Client: The target is a prophage protein from Gammaproteobacteria: MISTLKFNELEKRVVALELALTSMQRKGSVPEGMALLTTLATEMGLSTCKAEELARNCGVMIVRHGNGHAVHEAKFREAALIIIKGAKRKYGSKYWYHPLIGKFTMSVRPQL

The starting nanobody is: EVQLVESGGGLVQAGGSLRLSCVASGIPIGRHLLAWYRQPPGNERDWVATIFYDSTGYADSVKGRFTVSRDNAKNTLYLQMNSLEPEDTATYYCWDATNNIWGQGTLVTVSS

Predicted structure:
């Protein structure tokens, strides 16, 4: 079906595409040390609106990136864990409260 | 065993300056999420400023007038308040959000 020459050509193209994709992923999507706010919000179980409020009120670097934001990943993760650990739930409510981000909802993940 | 103690409050003329201190004992606070809150007479506690590592965040009402800082060697959180207005009259509290520990507060009164 495929000749040795055609197979070698396809292999070269696959390698070139993999290198180009890796370069785009490293350079073109998010600055080093930063992550998309939407990605981190989803991981922490927060709405994007509340994740933005968290970043701003906790002094986590937040910058515009495309139609959204990117944040300093390590600081955001640490601040978010502090807030989630310190959040309190009103009796009988699905809402949580923390003084730095007010009332919010979240998904709780079993780990860490 | 862990305590936060505010000091530096008092009576000050409008347009004046005051520096609040919050000394922590029993824990090092250098990597903690720390904040200043204030409670005006008859009102709820309002966020003022946050410091997390070298990053800071401020409420809009105090931006450009207040500066939060930390001296890790003295285990002390500071709030420098400039251009004070009567509306800044409140009891100011420091808060270690990492451990969910509040200080007892220091009263600031800004006279006209």
């Amino acid at each position: 079906m495929i000749s040795t020459l055609k197979f070698n050509e396809l292999e070269k193209r696959v390698v070139a595409l993999e290198l180009a994709l890796t370069s785009m992923q490293r350079k073109g999507s998010v600055p080093e040390g930063m992550a998309l706010l939407t990605t981190l919000a989803t991981e922490m179980g927060l709405s994007t609106c509340k994740a933005e409020e968290l970043a701003r009120n906790c002094g986590v670097m937040i910058v515009r990136h495309g139609n959204g934001h990117a944040v300093h990943e390590a600081k955001f993760r640490e601040a978010a864990l502090i807030i989630i650990k310190g959040a309190k739930r009103k009796y009988g409510s699905k809402y949580w409260y923390h003084p730095l981000i007010g009332k919010f909802t979240m998904s709780v993940r079993p780990q860490l | 065993e862990v305590q936060l103690v505010e000091s530096g409050g008092g009576l000050v003329q409008a347009g004046g300056s005051l520096r609040l201190s919050c000394v922590a004992s029993g824990i090092p606070i250098g990597r903690h999420l720390l904040a200043w809150y204030r409670q005006p007479p008859g009102n709820e506690r309002d966020w003022v400023a946050t410091i997390f590592y070298d990053s800071t965040g401020y409420a809009d009402s105090v931006k450009g007038r207040f500066t939060v800082s930390r001296d890790n060697a003295k285990n002390t959180l500071y709030l420098q308040m400039n251009s004070l207005e009567p509306e800044d009259t409140a009891t100011y509290y420091c808060w270690d959000a990492t451990n969910n520990i509040w200080g007892q507060g220091t009263l600031v009164t800004v006279s006209s």

Consultant: Every structure and binding outcome here is a computed prediction rather than a measurement.

Client: Numbering sequentially along each chain, does T50Y in the binder weaken or strengthen binding?

Consultant: It is predicted to weaken it greatly. The binder's Thr50, in CDR2, hydrogen-bonds to the backbone of target Asn57 and rests against target Cys58. With tyrosine, no reliable pose emerges. The ring is probably too bulky for such a close approach, so the starting design remains the baseline.

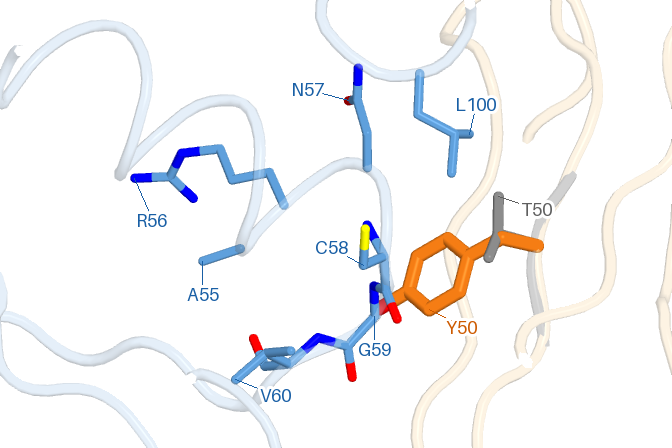
T50Y overlaid on the earlier pose near target Asn57 and Cys58, with the old side chain gray, the new one orange and target residues blue. Here and below, any dashes link polar atoms that lie close in one sampled model; only those that persist from model to model count as bonds in the text.

Client: Does F52D/D54L reduce binding?

Consultant: Yes, predicted binding falls sharply, and the complex has no dependable arrangement. In CDR2, Phe52 lies against the target helix at Glu78, Ala79 and Ile82, while Asp54 grazes target Lys75. Putting an acid in place of the ring, next to Glu78, looks unfavorable, but either replacement could be responsible.

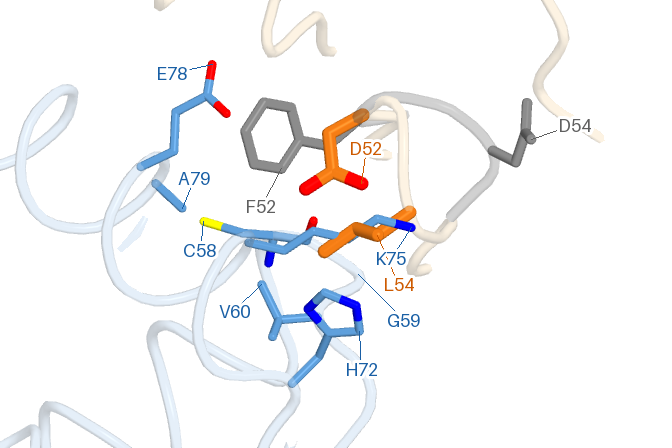
F52D/D54L overlaid on the earlier pose near target Lys75, Glu78 and Ala79.

Client: Can you tell me whether T50G improves or worsens binding?

Consultant: It worsens predicted binding severely, again leaving the pose uncertain. Glycine has neither a hydroxyl for the target's Asn57 backbone nor a side chain to meet its Cys58. With tyrosine also faring badly, this position seems to need a side chain, but a small one.

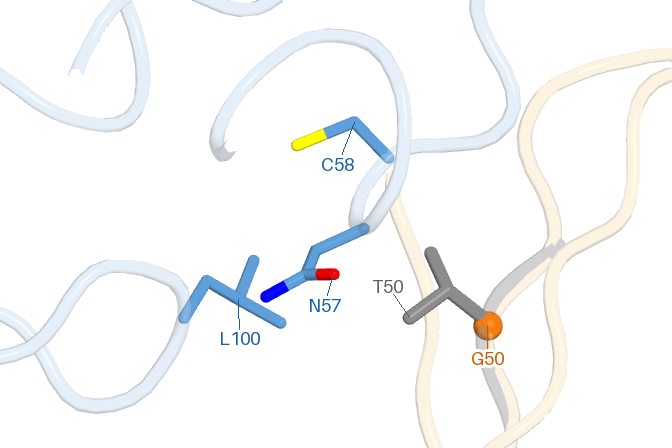
T50G overlaid on the earlier pose near target Asn57 and Cys58.

Client: Would L33F make the binder better?

Consultant: Probably not; it looks worse in the prediction. Leu33, in CDR1, nestles among target Cys58, Ile82 and Leu100. Phenylalanine keeps the first two and reaches Val60, Lys75, Glu78 and Ala79, but it leaves Leu100 and the binder sits differently. The ring may not fit the original arrangement, and touching more residues does not compensate.

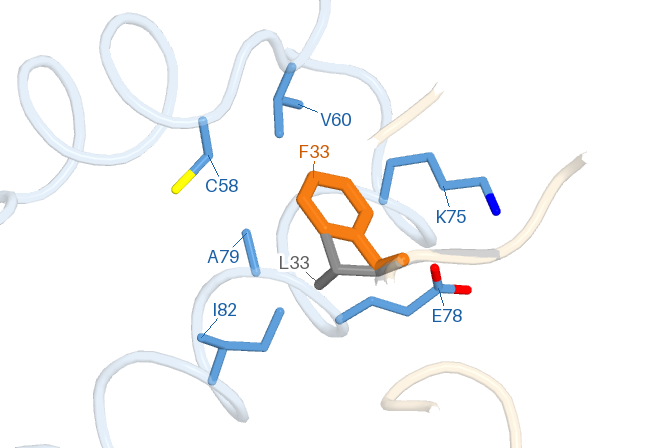
L33F with the old binder overlaid on the new pose, near target Cys58, Val60 and Ile82.

Client: Is the G57S variant a gain or a loss, in your view?

Consultant: Seemingly a gain in predicted binding. The binder's Gly57, in CDR2, only brushes target Arg56 and Gly59. Serine forms a hydrogen bond to the backbone of Arg56, plausibly adding an anchor at the end of that target helix with little extra bulk. This design becomes the baseline.

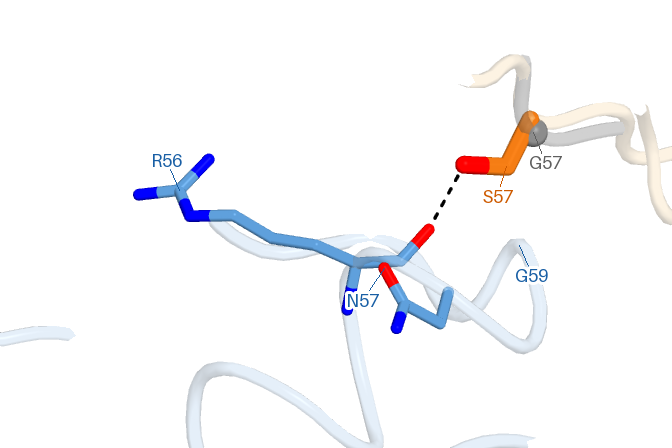
G57S beside target Arg56, Asn57 and Gly59.

Client: Is it true, as my colleague thinks, that the S55G variant binds more poorly than the baseline?

Consultant: No, it is predicted to bind more strongly. The binder's Ser55, also in CDR2, sits against target Gly59, which glycine scarcely reaches. However, the binder's Phe52 now meets target Val60. Perhaps the loop settles in a way that gives the ring better hydrophobic contact. S55G joins G57S in the baseline.

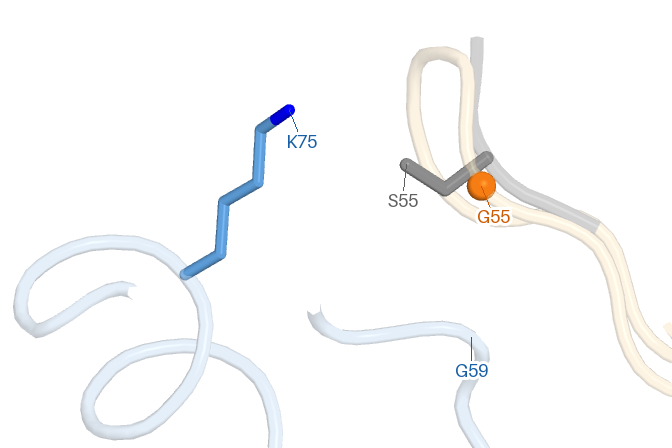
S55G near target Gly59 and Lys75.

Client: Does F52L weaken or strengthen binding?

Consultant: It weakens it considerably in the prediction. Phe52 covers target Val60, Lys75, Glu78 and Ala79, whereas leucine makes only glancing contact in that area. The binder's framework residue Tyr37 also loses its hydrogen bond to the backbone of target Leu100. Hydrophobicity alone seems insufficient; the broad, flat ring probably matters.

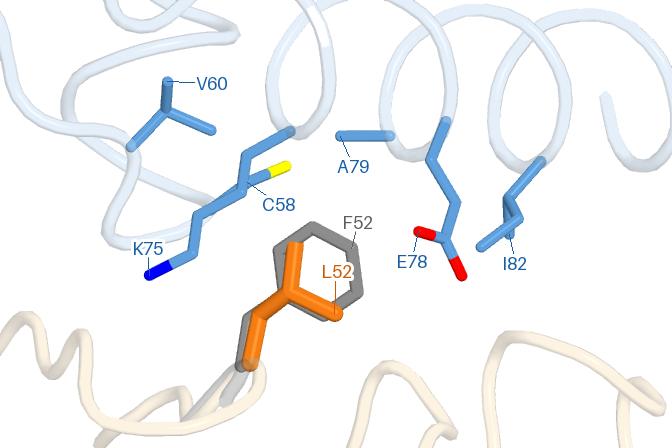
F52L among target Val60, Lys75, Glu78 and Ala79.

Client: Does L33I/G55S reduce binding?

Consultant: Yes, a large reduction is expected. Ile33 contacts target Ala79 and Ile82 but gives up leucine's hold on Cys58 and Leu100. The restored Ser55 hydrogen-bonds to the backbone of target Gly59, while the binder's Ser57 stops resting on target Asn57. Isoleucine's branching near the backbone may fit poorly, but this design also undoes an earlier gain, so both replacements may contribute.

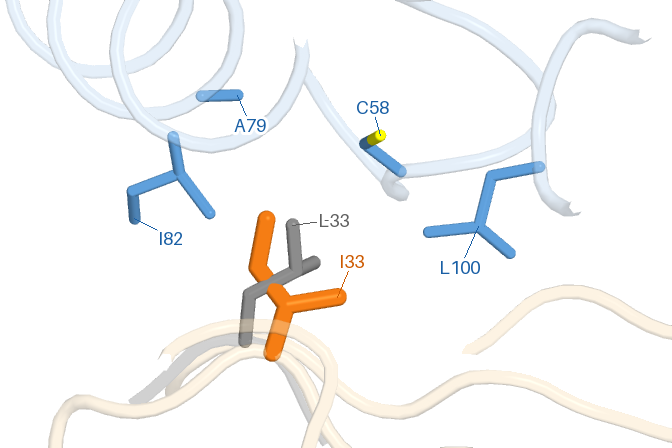
L33I among target Cys58, Ala79, Ile82 and Leu100.

Client: Can you tell me whether G55L improves or worsens binding?

Consultant: Neither; the prediction looks neutral. Where glycine hardly meets the target, leucine lies against its Gly59, Val60 and Lys75. Meanwhile the binder's Phe52 loses Val60, so one hydrophobic contact may simply be traded for another. The baseline keeps glycine.

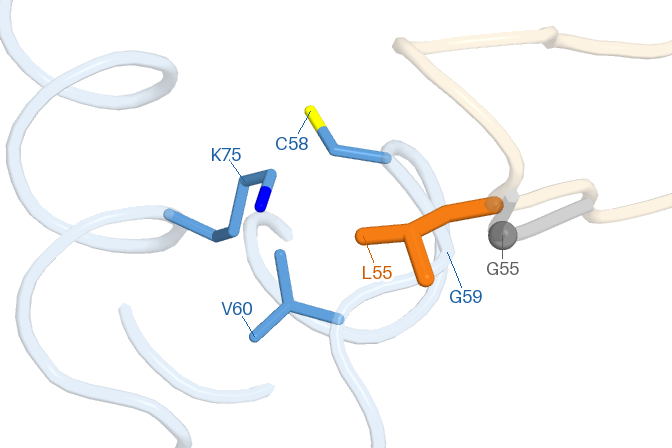
G55L beside target Gly59, Val60 and Lys75.

Client: Would W95A/A97V make the binder better?

Consultant: Probably not; predicted binding looks unchanged. In CDR3, Trp95 lies across target His98, Pro99 and Leu100, and alanine loses all of that. The binder's Tyr37 also loses its hydrogen bonds to the backbone of Pro99 and Leu100. In exchange, Val97 presses on Leu100, which Ala97 only skims, and the binder's Thr98 reaches target Ile82. These gains may offset the losses, but the baseline stands.

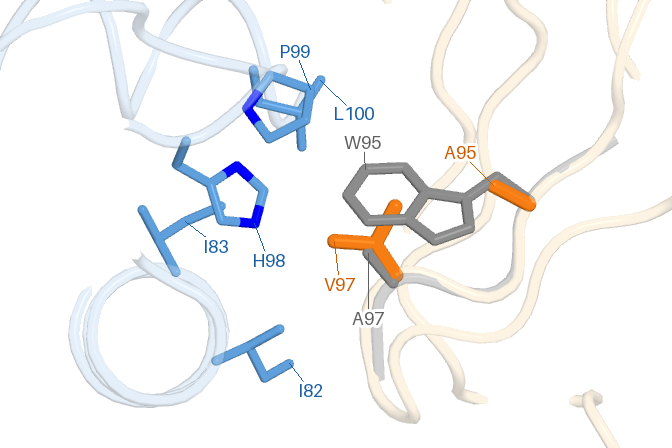
W95A/A97V near target Ile82, His98, Pro99 and Leu100.

Client: Would you call the G30S/S57G variant a gain or a loss?

Consultant: Seemingly a heavy loss, with the binder modelled in a different pose. Position 30, in CDR1, has no lasting target contact either way. Removing the binder's Ser57 costs the hydrogen bond to target Arg56 and the contact with Asn57, leaving a glycine that merely brushes target Leu100. That reversal is the likelier cause, though G30S may play a part.

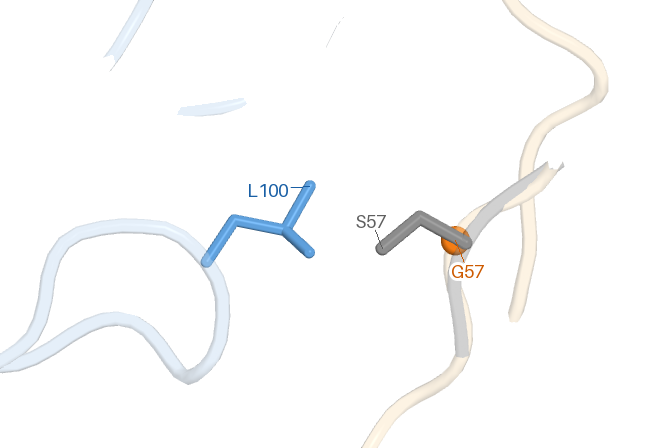
S57G with the old binder overlaid on the new pose, near target Leu100.

Client: My colleague thinks the T50S variant binds more poorly than the baseline. Is that so?

Consultant: No, predicted binding is comparable. Serine keeps the hydrogen bond to the backbone of target Asn57, although it loses threonine's close fit against Asn57 and Cys58. Considering glycine and tyrosine too, a hydroxyl on a short side chain appears to be what counts. Thr50 stays in the baseline.

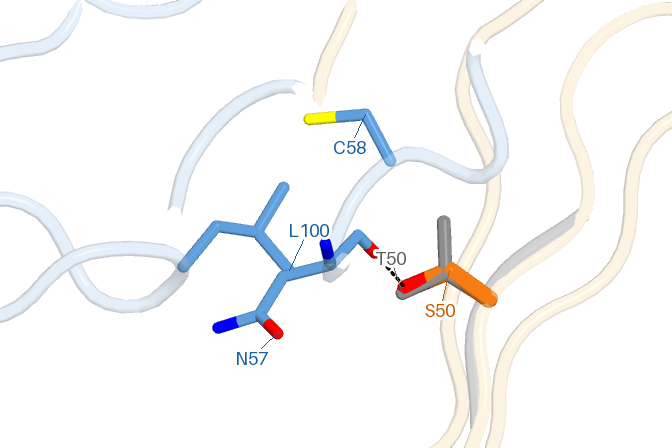
T50S beside target Asn57 and Cys58.

Client: Does R31K/L33E weaken or strengthen binding?

Consultant: It is predicted to weaken it drastically, and no convincing pose appears. Arg31, in CDR1, only grazes target Glu78, and lysine preserves its charge. Glutamate, however, would put a charge where Leu33 meets the target's nonpolar Cys58, Ile82 and Leu100. I suspect that is the larger problem, although the replacements are not separated.

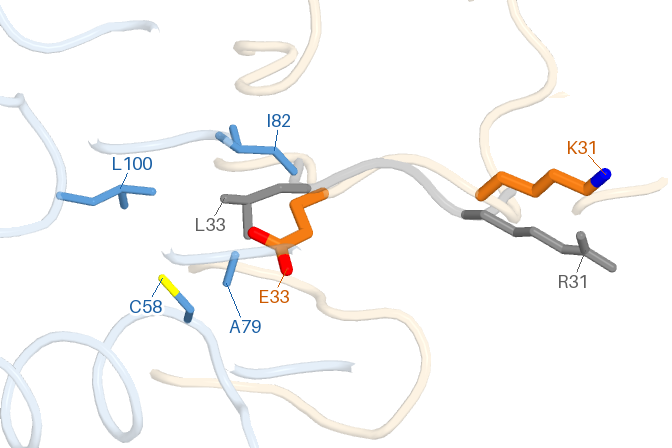
R31K/L33E overlaid on the earlier pose near target Cys58, Ile82 and Leu100.

Client: Does G55R reduce binding?

Consultant: Yes, it reduces predicted binding. Arginine turns glycine's faint contact with target Gly59 into a backbone hydrogen bond and also reaches target Met61, so the contacts do not explain the decline. Since leucine is tolerated while serine and arginine both trail glycine, polar side chains may suit this spot less well.

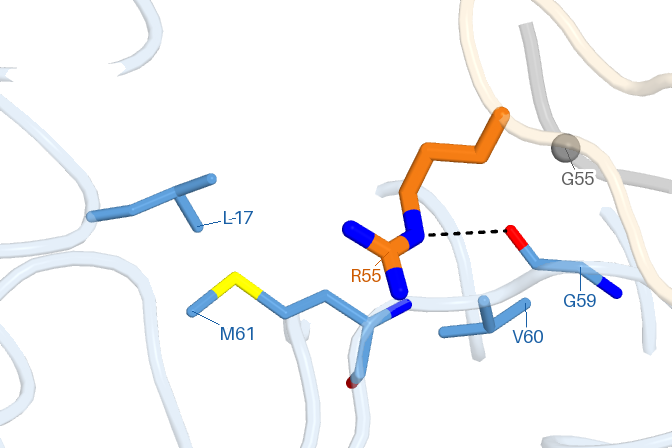
G55R beside target Gly59, Val60 and Met61.

Client: Can you tell me whether G30K/R31G improves or worsens binding?

Consultant: It improves predicted binding, and this design becomes the baseline. The binder's position 30 still has no lasting target contact, and Gly31 grazes target Glu78 just as Arg31 does. The contacts offer no explanation. A change in the shape or flexibility of CDR1 is possible, but neither replacement can take the credit alone.

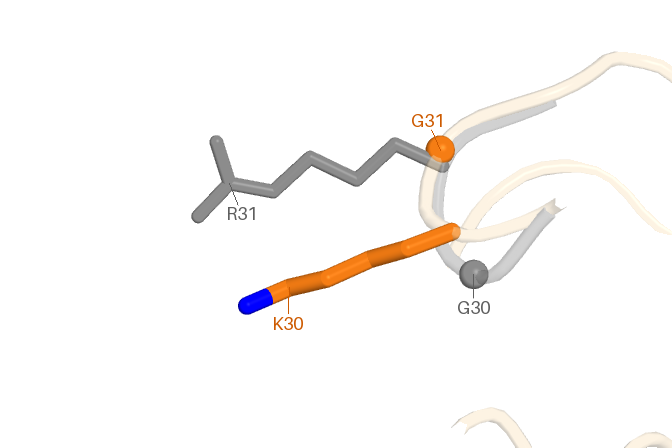
G30K/R31G, with no target residue close enough to be drawn.

Client: Would G31D make the binder better?

Consultant: Probably not; it looks unchanged in the prediction. Like glycine, aspartate makes only passing contact with target Glu78, perhaps too little for their like charges to matter. The baseline keeps Gly31.

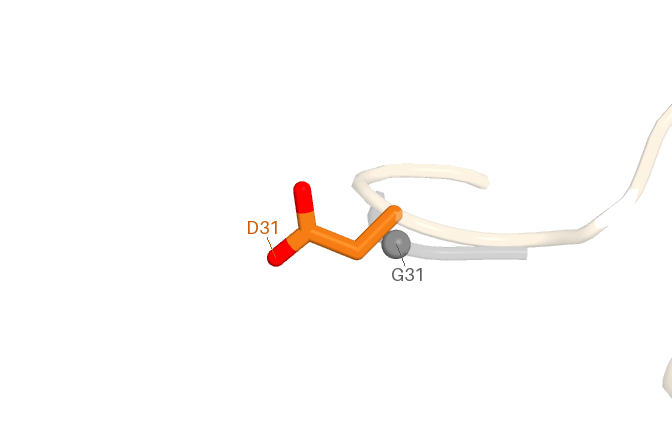
G31D, with no target residue near enough to be shown.

Client: Which design is best overall?

Consultant: The one carrying G30K/R31G/S55G/G57S, which has a confidently modelled interface and is predicted to bind far better than the starting nanobody: EVQLVESGGGLVQAGGSLRLSCVASGIPIKGHLLAWYRQPPGNERDWVATIFYDGTSYADSVKGRFTVSRDNAKNTLYLQMNSLEPEDTATYYCWDATNNIWGQGTLVTVSS

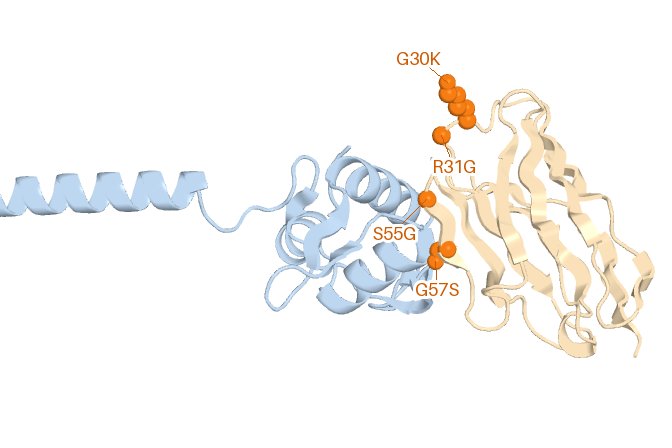
The whole final complex, with the target pale blue, the binder pale orange and side chains that differ from the start as orange spheres.

Client: What does this target want from a binder?

Consultant: The predictions favor a well-fitted hydrophobic center with small hydrogen-bonding residues alongside. The binder's Leu33 sits among target Cys58, Ile82 and Leu100, and its aromatic Phe52 covers target Val60, Lys75, Glu78 and Ala79. Threonine or serine at binder position 50 and serine at 57 bond to the target backbone at Asn57 and Arg56, respectively. Position 55 does best with glycine or leucine.

Around these, the binder's Tyr53 hydrogen-bonds to target Glu78, Asp54 forms a salt bridge with target Lys75, and Trp47 rests on target Asn57, though no design tests them individually. The binder's Tyr37 and Trp95 cover the target's Pro99 and Leu100, where another hydrophobic arrangement also seems acceptable. Lys30 with Gly31 is favored for reasons that remain unclear.

The predictions argue against tyrosine or glycine at binder position 50, losing the ring at 52, serine or arginine at 55, and glycine at 57. Every design that replaces Leu33 also fares worse, whether with a ring alone or with isoleucine or glutamate as part of a pair. They favor keeping the fit at these positions over simply reaching more of the target.